# An antibody Fv against a Trametes cupin: design review

The binder covers two neighbouring surfaces of a cupin type-2 domain-containing protein from Trametes. One is formed mostly by loops, where a leucine lies among polar side chains and exposed backbone. The other is a glutamate-rich helical stretch. The heavy chain (HC) mainly meets the loops, and the light chain (LC) mainly meets the helix.

Target: MARFQPNTQPPKGFAIFRNIQELASESDKFRRVVWTGTHSQFVIMTVPVGGEIGQETHTVDQHLFFLSGKGQAIQDGTQTNEIHPGDLVIVPAGTLHNFKNLGPTPLIVATIYAPAEHKADTVHDSLEQGEKLEEEGKDEPPSWAKAK

Starting Fv: VH: DVQLQESGPSLVKPSQTLSLTCSVTGDKRRVLVLSWIRKFPGNRLEYMGYVTFNGNTLYNPSLKSRISITRDTSKNQYYLDLNSVTTEDTATYYCANYKLKYWGQGTLVTVSA VL: DIVLTQSPATLSVTPGNSVSLSCRASQSIGNNLHWYQQKSHESPRLLIKYASLRLSGIPSRFSGSGSGTDFTLSINSVETEDFGMYFCQQSRNSPYTFGGGTKLEIK

Predicted structure:
């Protein structure tokens, strides 16, 4: 049975994801969309050792729940904070941000965009592949999930 | 598609403030962080700093006390002020988005007596 | 500050030939190295990001390689429209810095 089956149509009821730490740890992809609603999107990320999420800004809010590993949150290119399992970082729309993996193991993140940022079935193998797909317009959220 | 355009005086006297405007038109979502870059005679490029959508700034330490980058979101305009200029500030000034993909056409500013 | 040293400063080439442009960083920057072209009276044009990822609309004769401290931009079968300045830029540390440029000119 496929472990990840993201919906590509508007959901009609709530979804249950049991033990999200185990779920997120089973993906080795840099970014994988798990669920997309009309107002938010649930995504899991694995940041490799020595890697980063990438310095960026977006027009949506993002909540990042750090599940495993040791990270560094970077606000506006200058303010840094160490991040550990159990921490939550909330990035308001428009904020320049990055997250680096500081530890010897993958940085595992469950994250929510509000509203959706990515295509409903997005899988990015790496930061670099993801940026290329975004540049090519191949990572847009569904029309029913876009900000109004 | 997004377009950036620099405007301002082409000649500034030493010790004065150099003031430039960057106007953004088109798809403004592609420019949430606005950067200023300058190119000196002799082709040296210097990243000057940026302002974020939320108004936060980062400045090159070499310009620290002289530079101010601000914005007016209602006009989709961004501003560069560089105080106490000298002839060494003569350069072509560009605005660009954070990832340096979308650039203005550049404006040459000469600082001379 | 991370210093980027580009070589050669000027490269003369006959159209149809291939060239390589070098960029060396003063410390490791991973793959955080980007390449720009600037022709006379134009703004810089981003060609390659993250050392090797060519942007949409950039001809396939352009390619980038390297990681850490040593990076190369290659142009296979140079065309007359390729002449101009080429700059590398690092995004590993603030402030971002640029190399001194390589001028590609007709031989």
């Amino acid at each position: 049975m496929a472990r990840f089956q993201p919906n590509t149509q508007p959901p009609k009821g709530f979804a249950i994801f049991r033990n999200i730490q185990e779920l997120a740890s089973e993906s080795d992809k840099f970014r994988r969309v798990v669920w997309t609603g009309t107002h938010s999107q649930f995504v899991i990320m694995t940041v490799p050792v020595g890697g980063e999420i990438g310095q960026e800004t977006h027009t949506v809010d993002q909540h990042l729940f750090f599940l495993s590993g040791k990270g560094q949150a970077i606000q506006d290119g200058t303010q840094t904070n160490e991040i550990h399992p159990g921490d939550l970082v909330i990035v308001p729309a428009g904020t320049l941000h990055n997250f680096k993996n500081l530890g010897p193991t993958p940085l595992i993140v469950a994250t929510i965009y509000a509203p959706a940022e990515h295509k409903a079935d997005t899988v990015h193998d790496s930061l670099e592949q993801g940026e290329k797909l975004e540049e090519e317009g191949k990572d847009e959220p569904p029309s029913w999930a876009k900000a109004k | 598609d997004v377009q950036l355009q620099e405007s301002g005086p082409s000649l500034v006297k030493p010790s004065q403030t150099l003031s430039l405007t960057c106007s953004v038109t088109g798809d403004k979502r592609r420019v949430l962080v606005l950067s200023w870059i300058r190119k000196f005679p002799g082709n040296r490029l210097e990243y000057m700093g940026y302002v974020t959508f939320n108004g936060n700034t980062l400045y090159n330490p070499s310009l620290k006390s002289r530079i101010s980058i601000t914005r007016d979101t209602s006009k989709n305009q961004y501003y560069l002020d560089l105080n106490s200029v000298t002839t060494e500030d003569t350069a072509t000034y560009y605005c660009a988005n954070y990832k340096l993909k979308y650039w203005g056409q550049g404006t040459l500013v000469t600082v001379s007596a | 500050d991370i210093v980027l040293t580009q070589s050669p400063a000027t490269l003369s080439v006959t159209p149809g030939n291939s060239v390589s442009l070098s960029c060396r960083a003063s410390q490791s920057i991973g793959n955080n190295l980007h390449w720009y072209q600037q022709k006379s009276h134009e703004s810089p044009r981003l060609l390659i990001k993250y050392a090797s990822l060519r942007l949409s609309g950039i001809p396939s004769r352009f390619s980038g390689s390297g990681s850490g401290t040593d990076f190369t931009l290659s142009i296979n079968s140079v065309e007359t429209e390729d002449f101009g300045m080429y700059f590398c830029q690092q995004s590993r540390n603030s402030p971002y810095t640029f190399g001194g440029g390589t001028k590609l000119e007709i031989k």

Every structure and binding outcome here comes from computation, not from experiment. Numbering runs sequentially along each chain and follows no antibody scheme. Binder residues carry HC or LC, and unprefixed residues belong to the target.

## Step 1: LC K49H

LC Lys49, a framework residue, forms a salt bridge with Glu131. With histidine in its place, the design is predicted to underperform the current lead, the starting Fv.

No reliable pose emerges. Histidine is shorter and mostly uncharged at neutral pH, so it probably cannot sustain the bridge. The lysine stays.

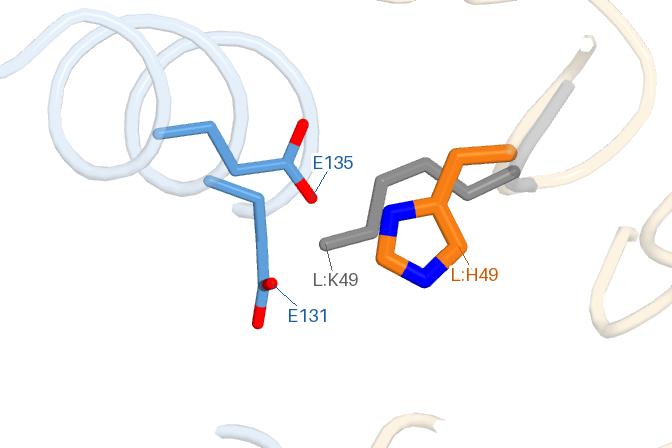
LC K49H near Glu131 and Glu135, with the old side chain in gray, the new one in orange and target residues in blue. Dashes in these pictures mark polar contacts in a single prediction; a bond that most other predictions lack is treated as absent in the text.

## Step 2: HC L32V and LC R54K

HC Leu32 in CDR-H1 rests against Thr57, His58 and Thr59, while LC Arg54 in CDR-L2 only grazes Lys132. Versus the current lead, the pair is predicted to bind far worse.

The complex cannot be modelled with confidence. Valine may be too short to span the three loop residues, but the two changes cannot be judged separately. Neither is kept.

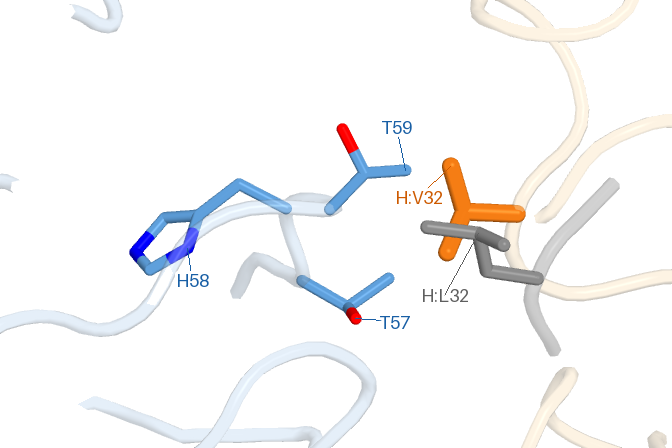
HC L32V beside Thr57, His58 and Thr59.

## Step 3: HC K99I and LC R54L

HC Lys99 in CDR-H3 makes a salt bridge with Glu131, and LC Arg54 lies just within reach of Lys132. Predicted affinity for this pair is severely compromised.

Again the pose is uncertain. Removing two positive charges near an acidic helix plausibly weakens the attraction, and both changes are dropped.

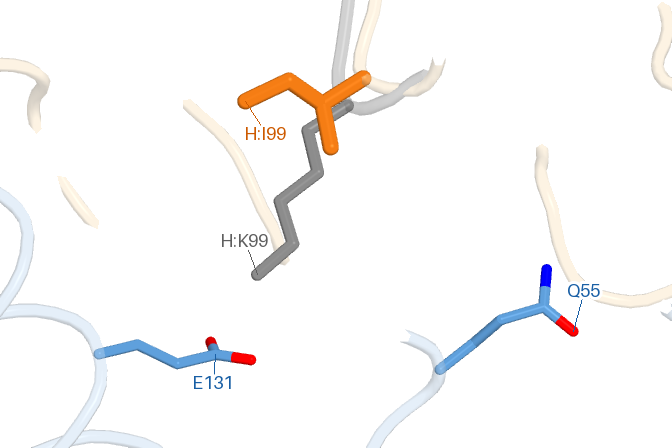
HC K99I with Gln55 and Glu131.

## Step 4: HC Y98L and LC S56E

HC Tyr98 in CDR-H3 hydrogen-bonds to Gln55 and lies against both it and Leu96. LC Ser56 in CDR-L2 brushes Glu136. With both replaced, computed affinity goes up.

HC Leu98 makes only light contact with Gln55 and Leu96. LC Glu56 settles against Glu136, bringing like charges together. These contacts do not readily explain the gain. The pair becomes part of the current lead.

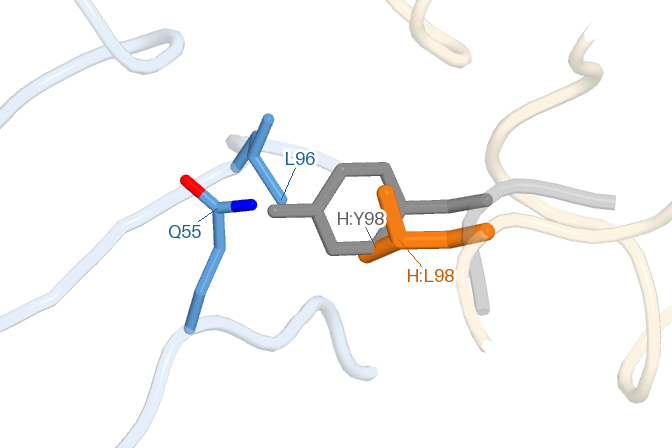
HC Y98L with Gln55 and Leu96.

## Step 5: HC L32I and HC N56Q

HC Leu32 spans Thr57 through Thr59, and HC Asn56 in CDR-H2 touches and hydrogen-bonds to Asp76. Introduced into the current lead, the changes produce a large loss in predicted binding.

There is no dependable pose to inspect. Both changes look conservative, yet isoleucine branches closer to the backbone and glutamine adds a methylene, and either could spoil a close fit. Both are discarded.

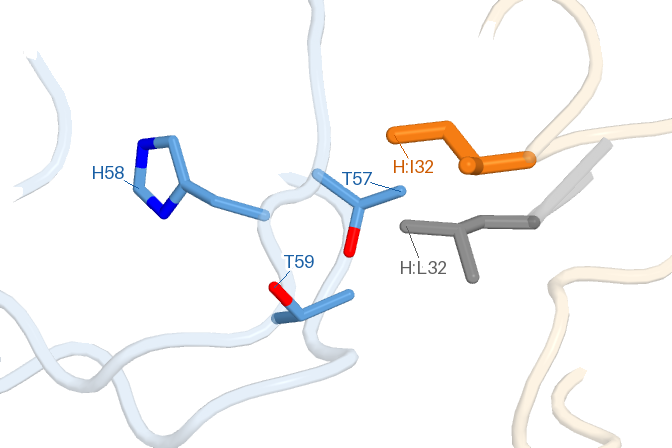
HC L32I beside Thr57, His58 and Thr59.

## Step 6: HC N54H

HC Asn54 in CDR-H2 hydrogen-bonds to Thr95. The short version for histidine here: better binding is expected.

HC His54 hydrogen-bonds to the backbone of Ala93 and lies against Gly94 and Thr95. The ring probably suits this loop because it covers more surface while still offering a polar partner to exposed backbone. Made alone, this change can be credited with the gain, and it carries forward.

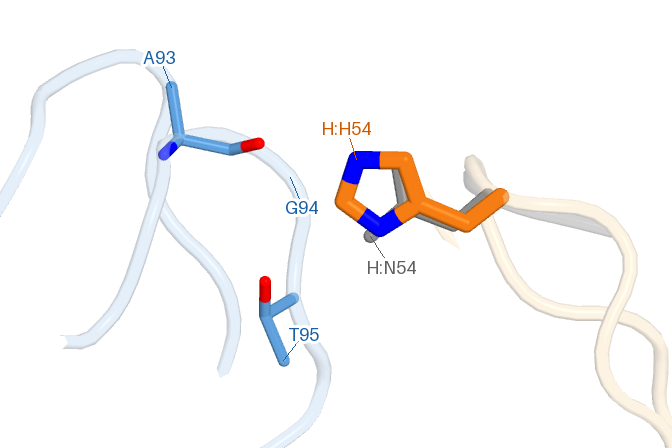
HC N54H with Ala93, Gly94 and Thr95.

## Step 7: HC Y50R and LC L53T

HC Tyr50 in CDR-H2 hydrogen-bonds to the Asp76 backbone and leans on Leu96. LC Leu53 in CDR-L2 contacts Glu128. In the prediction, this variant falls behind the current lead.

HC Arg50 keeps the backbone bond but loses Leu96, and HC Leu58 leaves Thr78. LC Thr53 shifts to Lys132, which also gains a hydrogen bond from the LC Arg54 backbone. The lost nonpolar packing may outweigh that new bond. Neither change stays.

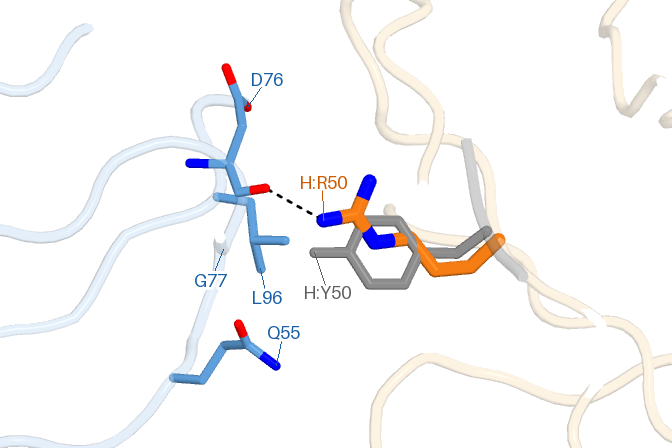
HC Y50R among Gln55, Asp76, Gly77 and Leu96.

## Step 8: HC L58Y and HC K99G

HC Leu58 in CDR-H2 sits against Thr78, and HC Lys99 pairs with Glu131. Compared with the current lead, the variant is modelled as binding far worse.

HC Tyr58 still meets Thr78, but HC Gly99 has no consistent contact. HC Leu32 loses Thr59 and HC His54 loses its bond to Ala93, although LC Leu53 gains Glu131 and Lys132. Glycine removes a charge and may loosen CDR-H3, while the bulkier tyrosine could also contribute. Both are set aside.

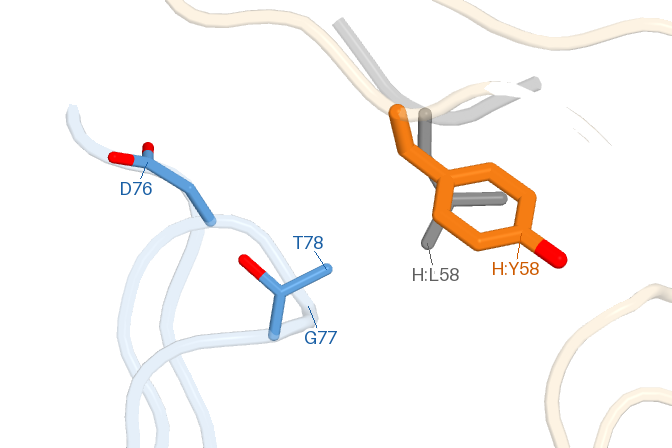
HC L58Y near Asp76, Gly77 and Thr78.

## Step 9: HC L32G and HC L98Q

In the current lead, HC Leu32 covers Thr57 through Thr59, and HC Leu98 rests on Leu96. Replacing both leaves predicted affinity reduced.

HC Gly32 scarcely reaches Thr57. HC Gln98 contacts Glu56 and hydrogen-bonds to the Gln55 backbone, while HC Lys99 adds its own bond to that backbone and a salt bridge with Glu56. The new polar contacts apparently fail to repay the packing of two leucines, so the lead is unchanged.

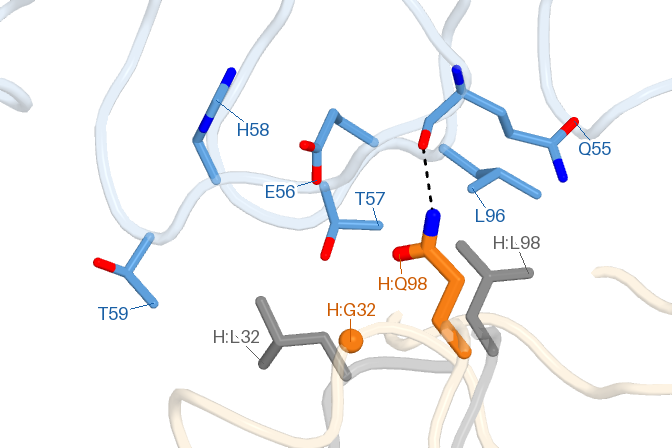
HC L98Q and HC L32G with Gln55 through Thr59 and Leu96.

## Step 10: HC L32Q and HC L98W

The same leucines, facing the Thr57 loop and Leu96, now become glutamine and tryptophan. Computed affinity goes down.

HC Gln32 retains only Thr57. HC Trp98 reaches Gln55, Glu56 and Leu96, and HC Lys99 bridges to Glu56. However, HC Thr52 loses Leu96, and LC Tyr50 loses its contact with Glu128 and its hydrogen bond to Glu131. The large indole may shift the whole Fv, though its effect is not isolated. Both leucines remain.

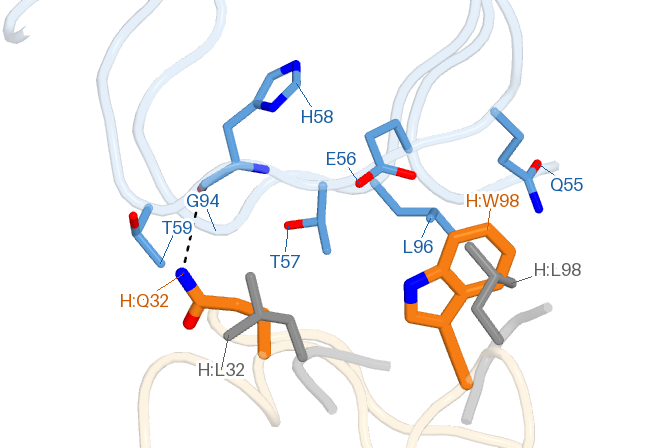
HC L32Q and HC L98W with Gln55 through Thr59, Gly94 and Leu96.

## Step 11: HC R30K and HC N56A

HC Arg30 in CDR-H1 has no lasting target contact, whereas HC Asn56 touches and hydrogen-bonds to Asp76. Placed in the current lead, these changes yield a predicted gain in binding.

HC Lys30 likewise finds no steady partner, and HC Ala56 touches Asp76 without the bond. That bond may have been worth little, since exposed polar groups can bond to water instead, but the contacts leave the gain unexplained. Both changes carry forward.

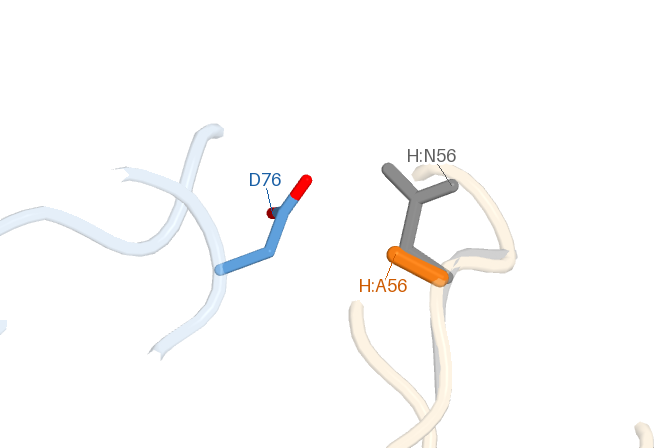
HC N56A beside Asp76.

## Step 12: HC V33I and LC N31K

HC Val33 in CDR-H1 contacts Leu96, and LC Asn31 in CDR-L1 hydrogen-bonds to Glu128. In short, the prediction is much worse binding.

HC Ile33 touches Thr57 and Leu96, while LC Lys31 hardly meets Glu128 despite its opposite charge. HC His54 gains a bond to Thr95 and LC Leu53 reaches Lys132. Against that, LC Tyr50 loses Glu128 and its bond to Glu131, and LC Glu56 leaves Glu136. Either change may unsettle the light chain on the helix, and neither is retained.

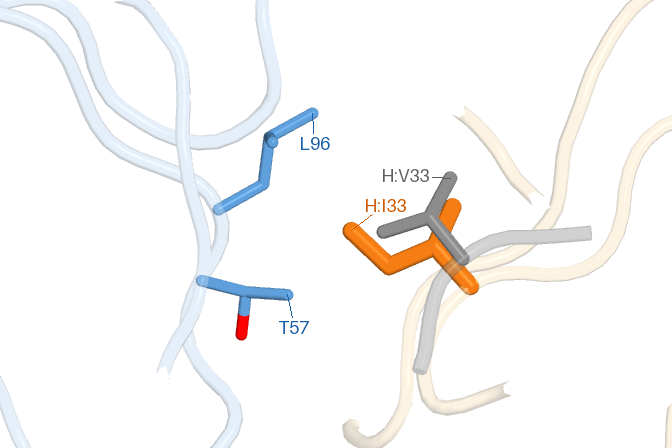
HC V33I with Thr57 and Leu96.

## Step 13: HC L32T and LC E56R

HC Leu32 now lies against Thr57 and His58, and LC Glu56 against the like-charged Glu136. The variant's predicted standing is far below the current lead.

HC Thr32 hydrogen-bonds to Thr57. LC Arg56 touches Glu136 and bonds to the backbones of Glu135 and Glu136, and LC Leu53 gains Lys132. Since the charge reversal looks favorable, lost leucine packing is the likelier cause, although this is unproven. Both changes are dropped.

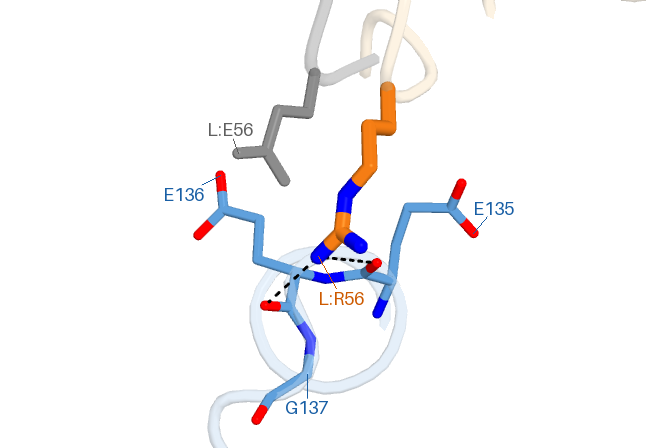
LC E56R with Glu135, Glu136 and Gly137.

## Step 14: LC N32K and LC L53I

LC Asn32 in CDR-L1 only skims Glu52, and LC Leu53 rests on Glu128. Versus the current lead, the pair is predicted to bind better.

LC Lys32 forms a salt bridge with Glu52, and LC Ile53 lies across Glu131, Lys132 and Glu135. New hydrogen bonds join HC His54 to Thr95, LC Ser52 to Glu128, and the LC Glu56 backbone to Glu135. Meanwhile HC His54 loses Gly94, HC Lys99 its bridge to Glu131, and LC Asn31 its bond to Glu128. The new charge pair and broader helix coverage plausibly outweigh these losses. Both changes are kept.

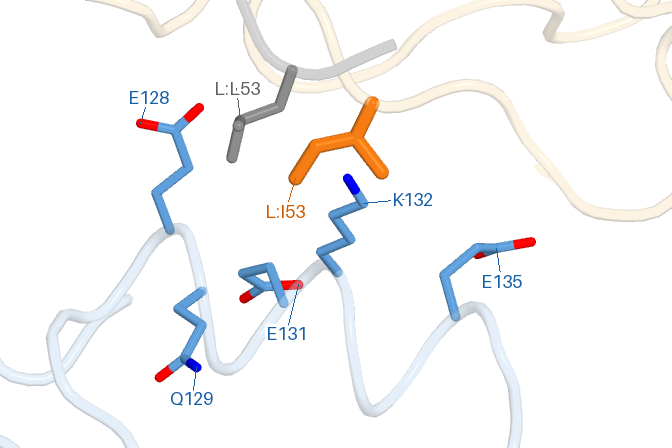
LC L53I with Glu128, Gln129, Glu131, Lys132 and Glu135.

## The resulting design

The best design overall comes from step 14 and carries HC R30K, N54H, N56A and Y98L with LC N32K, L53I and S56E. It is predicted to bind far better than the starting Fv, and its interface is modelled with confidence.

Final Fv: VH: DVQLQESGPSLVKPSQTLSLTCSVTGDKRKVLVLSWIRKFPGNRLEYMGYVTFHGATLYNPSLKSRISITRDTSKNQYYLDLNSVTTEDTATYYCANLKLKYWGQGTLVTVSA VL: DIVLTQSPATLSVTPGNSVSLSCRASQSIGNKLHWYQQKSHESPRLLIKYASIRLEGIPSRFSGSGSGTDFTLSINSVETEDFGMYFCQQSRNSPYTFGGGTKLEIK

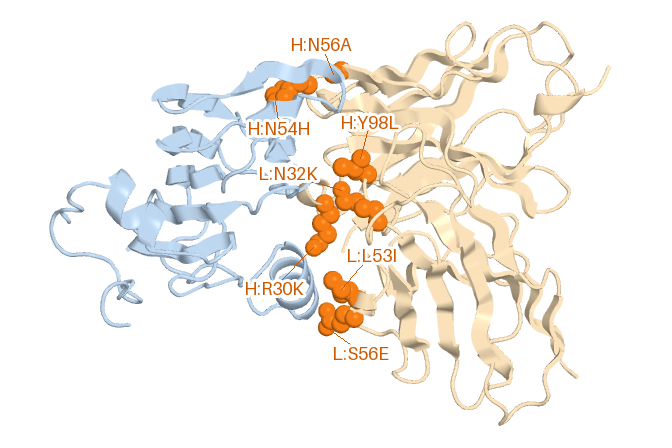
The final complex, with the target in pale blue, the binder in pale orange and side chains that differ from the start as orange spheres.

## What this target wants

On the loops, the predictions favor close packing supported by hydrogen bonds to backbone. HC Val33, HC Tyr50 and HC Thr52 surround Leu96, HC Leu32 covers Thr57 and His58, and HC Leu58 meets Thr78. HC His54, bonded to Ala93 and Thr95, is the only gain traced to a single change. The small HC Ala56 and aliphatic HC Leu98 are favored on the evidence of paired changes only.

Near the glutamates, the predictions favor well-placed lysines: LC Lys49 for Glu131 and Glu135, and LC Lys32 for Glu52. LC Tyr50 and LC Ile53 supply packing along the helix. HC Lys99 also appears worth keeping, although it ends up bonded to the Gln55 backbone instead of Glu131.

The predictions discourage replacing LC Lys49 with histidine, removing HC Lys99, or trading nonpolar packing for extra polar contacts. Every replacement of HC Leu32 also fares worse, though always alongside a second change. Added positive charge is no guarantee, as the variants carrying LC Lys31 and LC Arg56 show. It seems to help where it reaches a partner and the surrounding packing survives.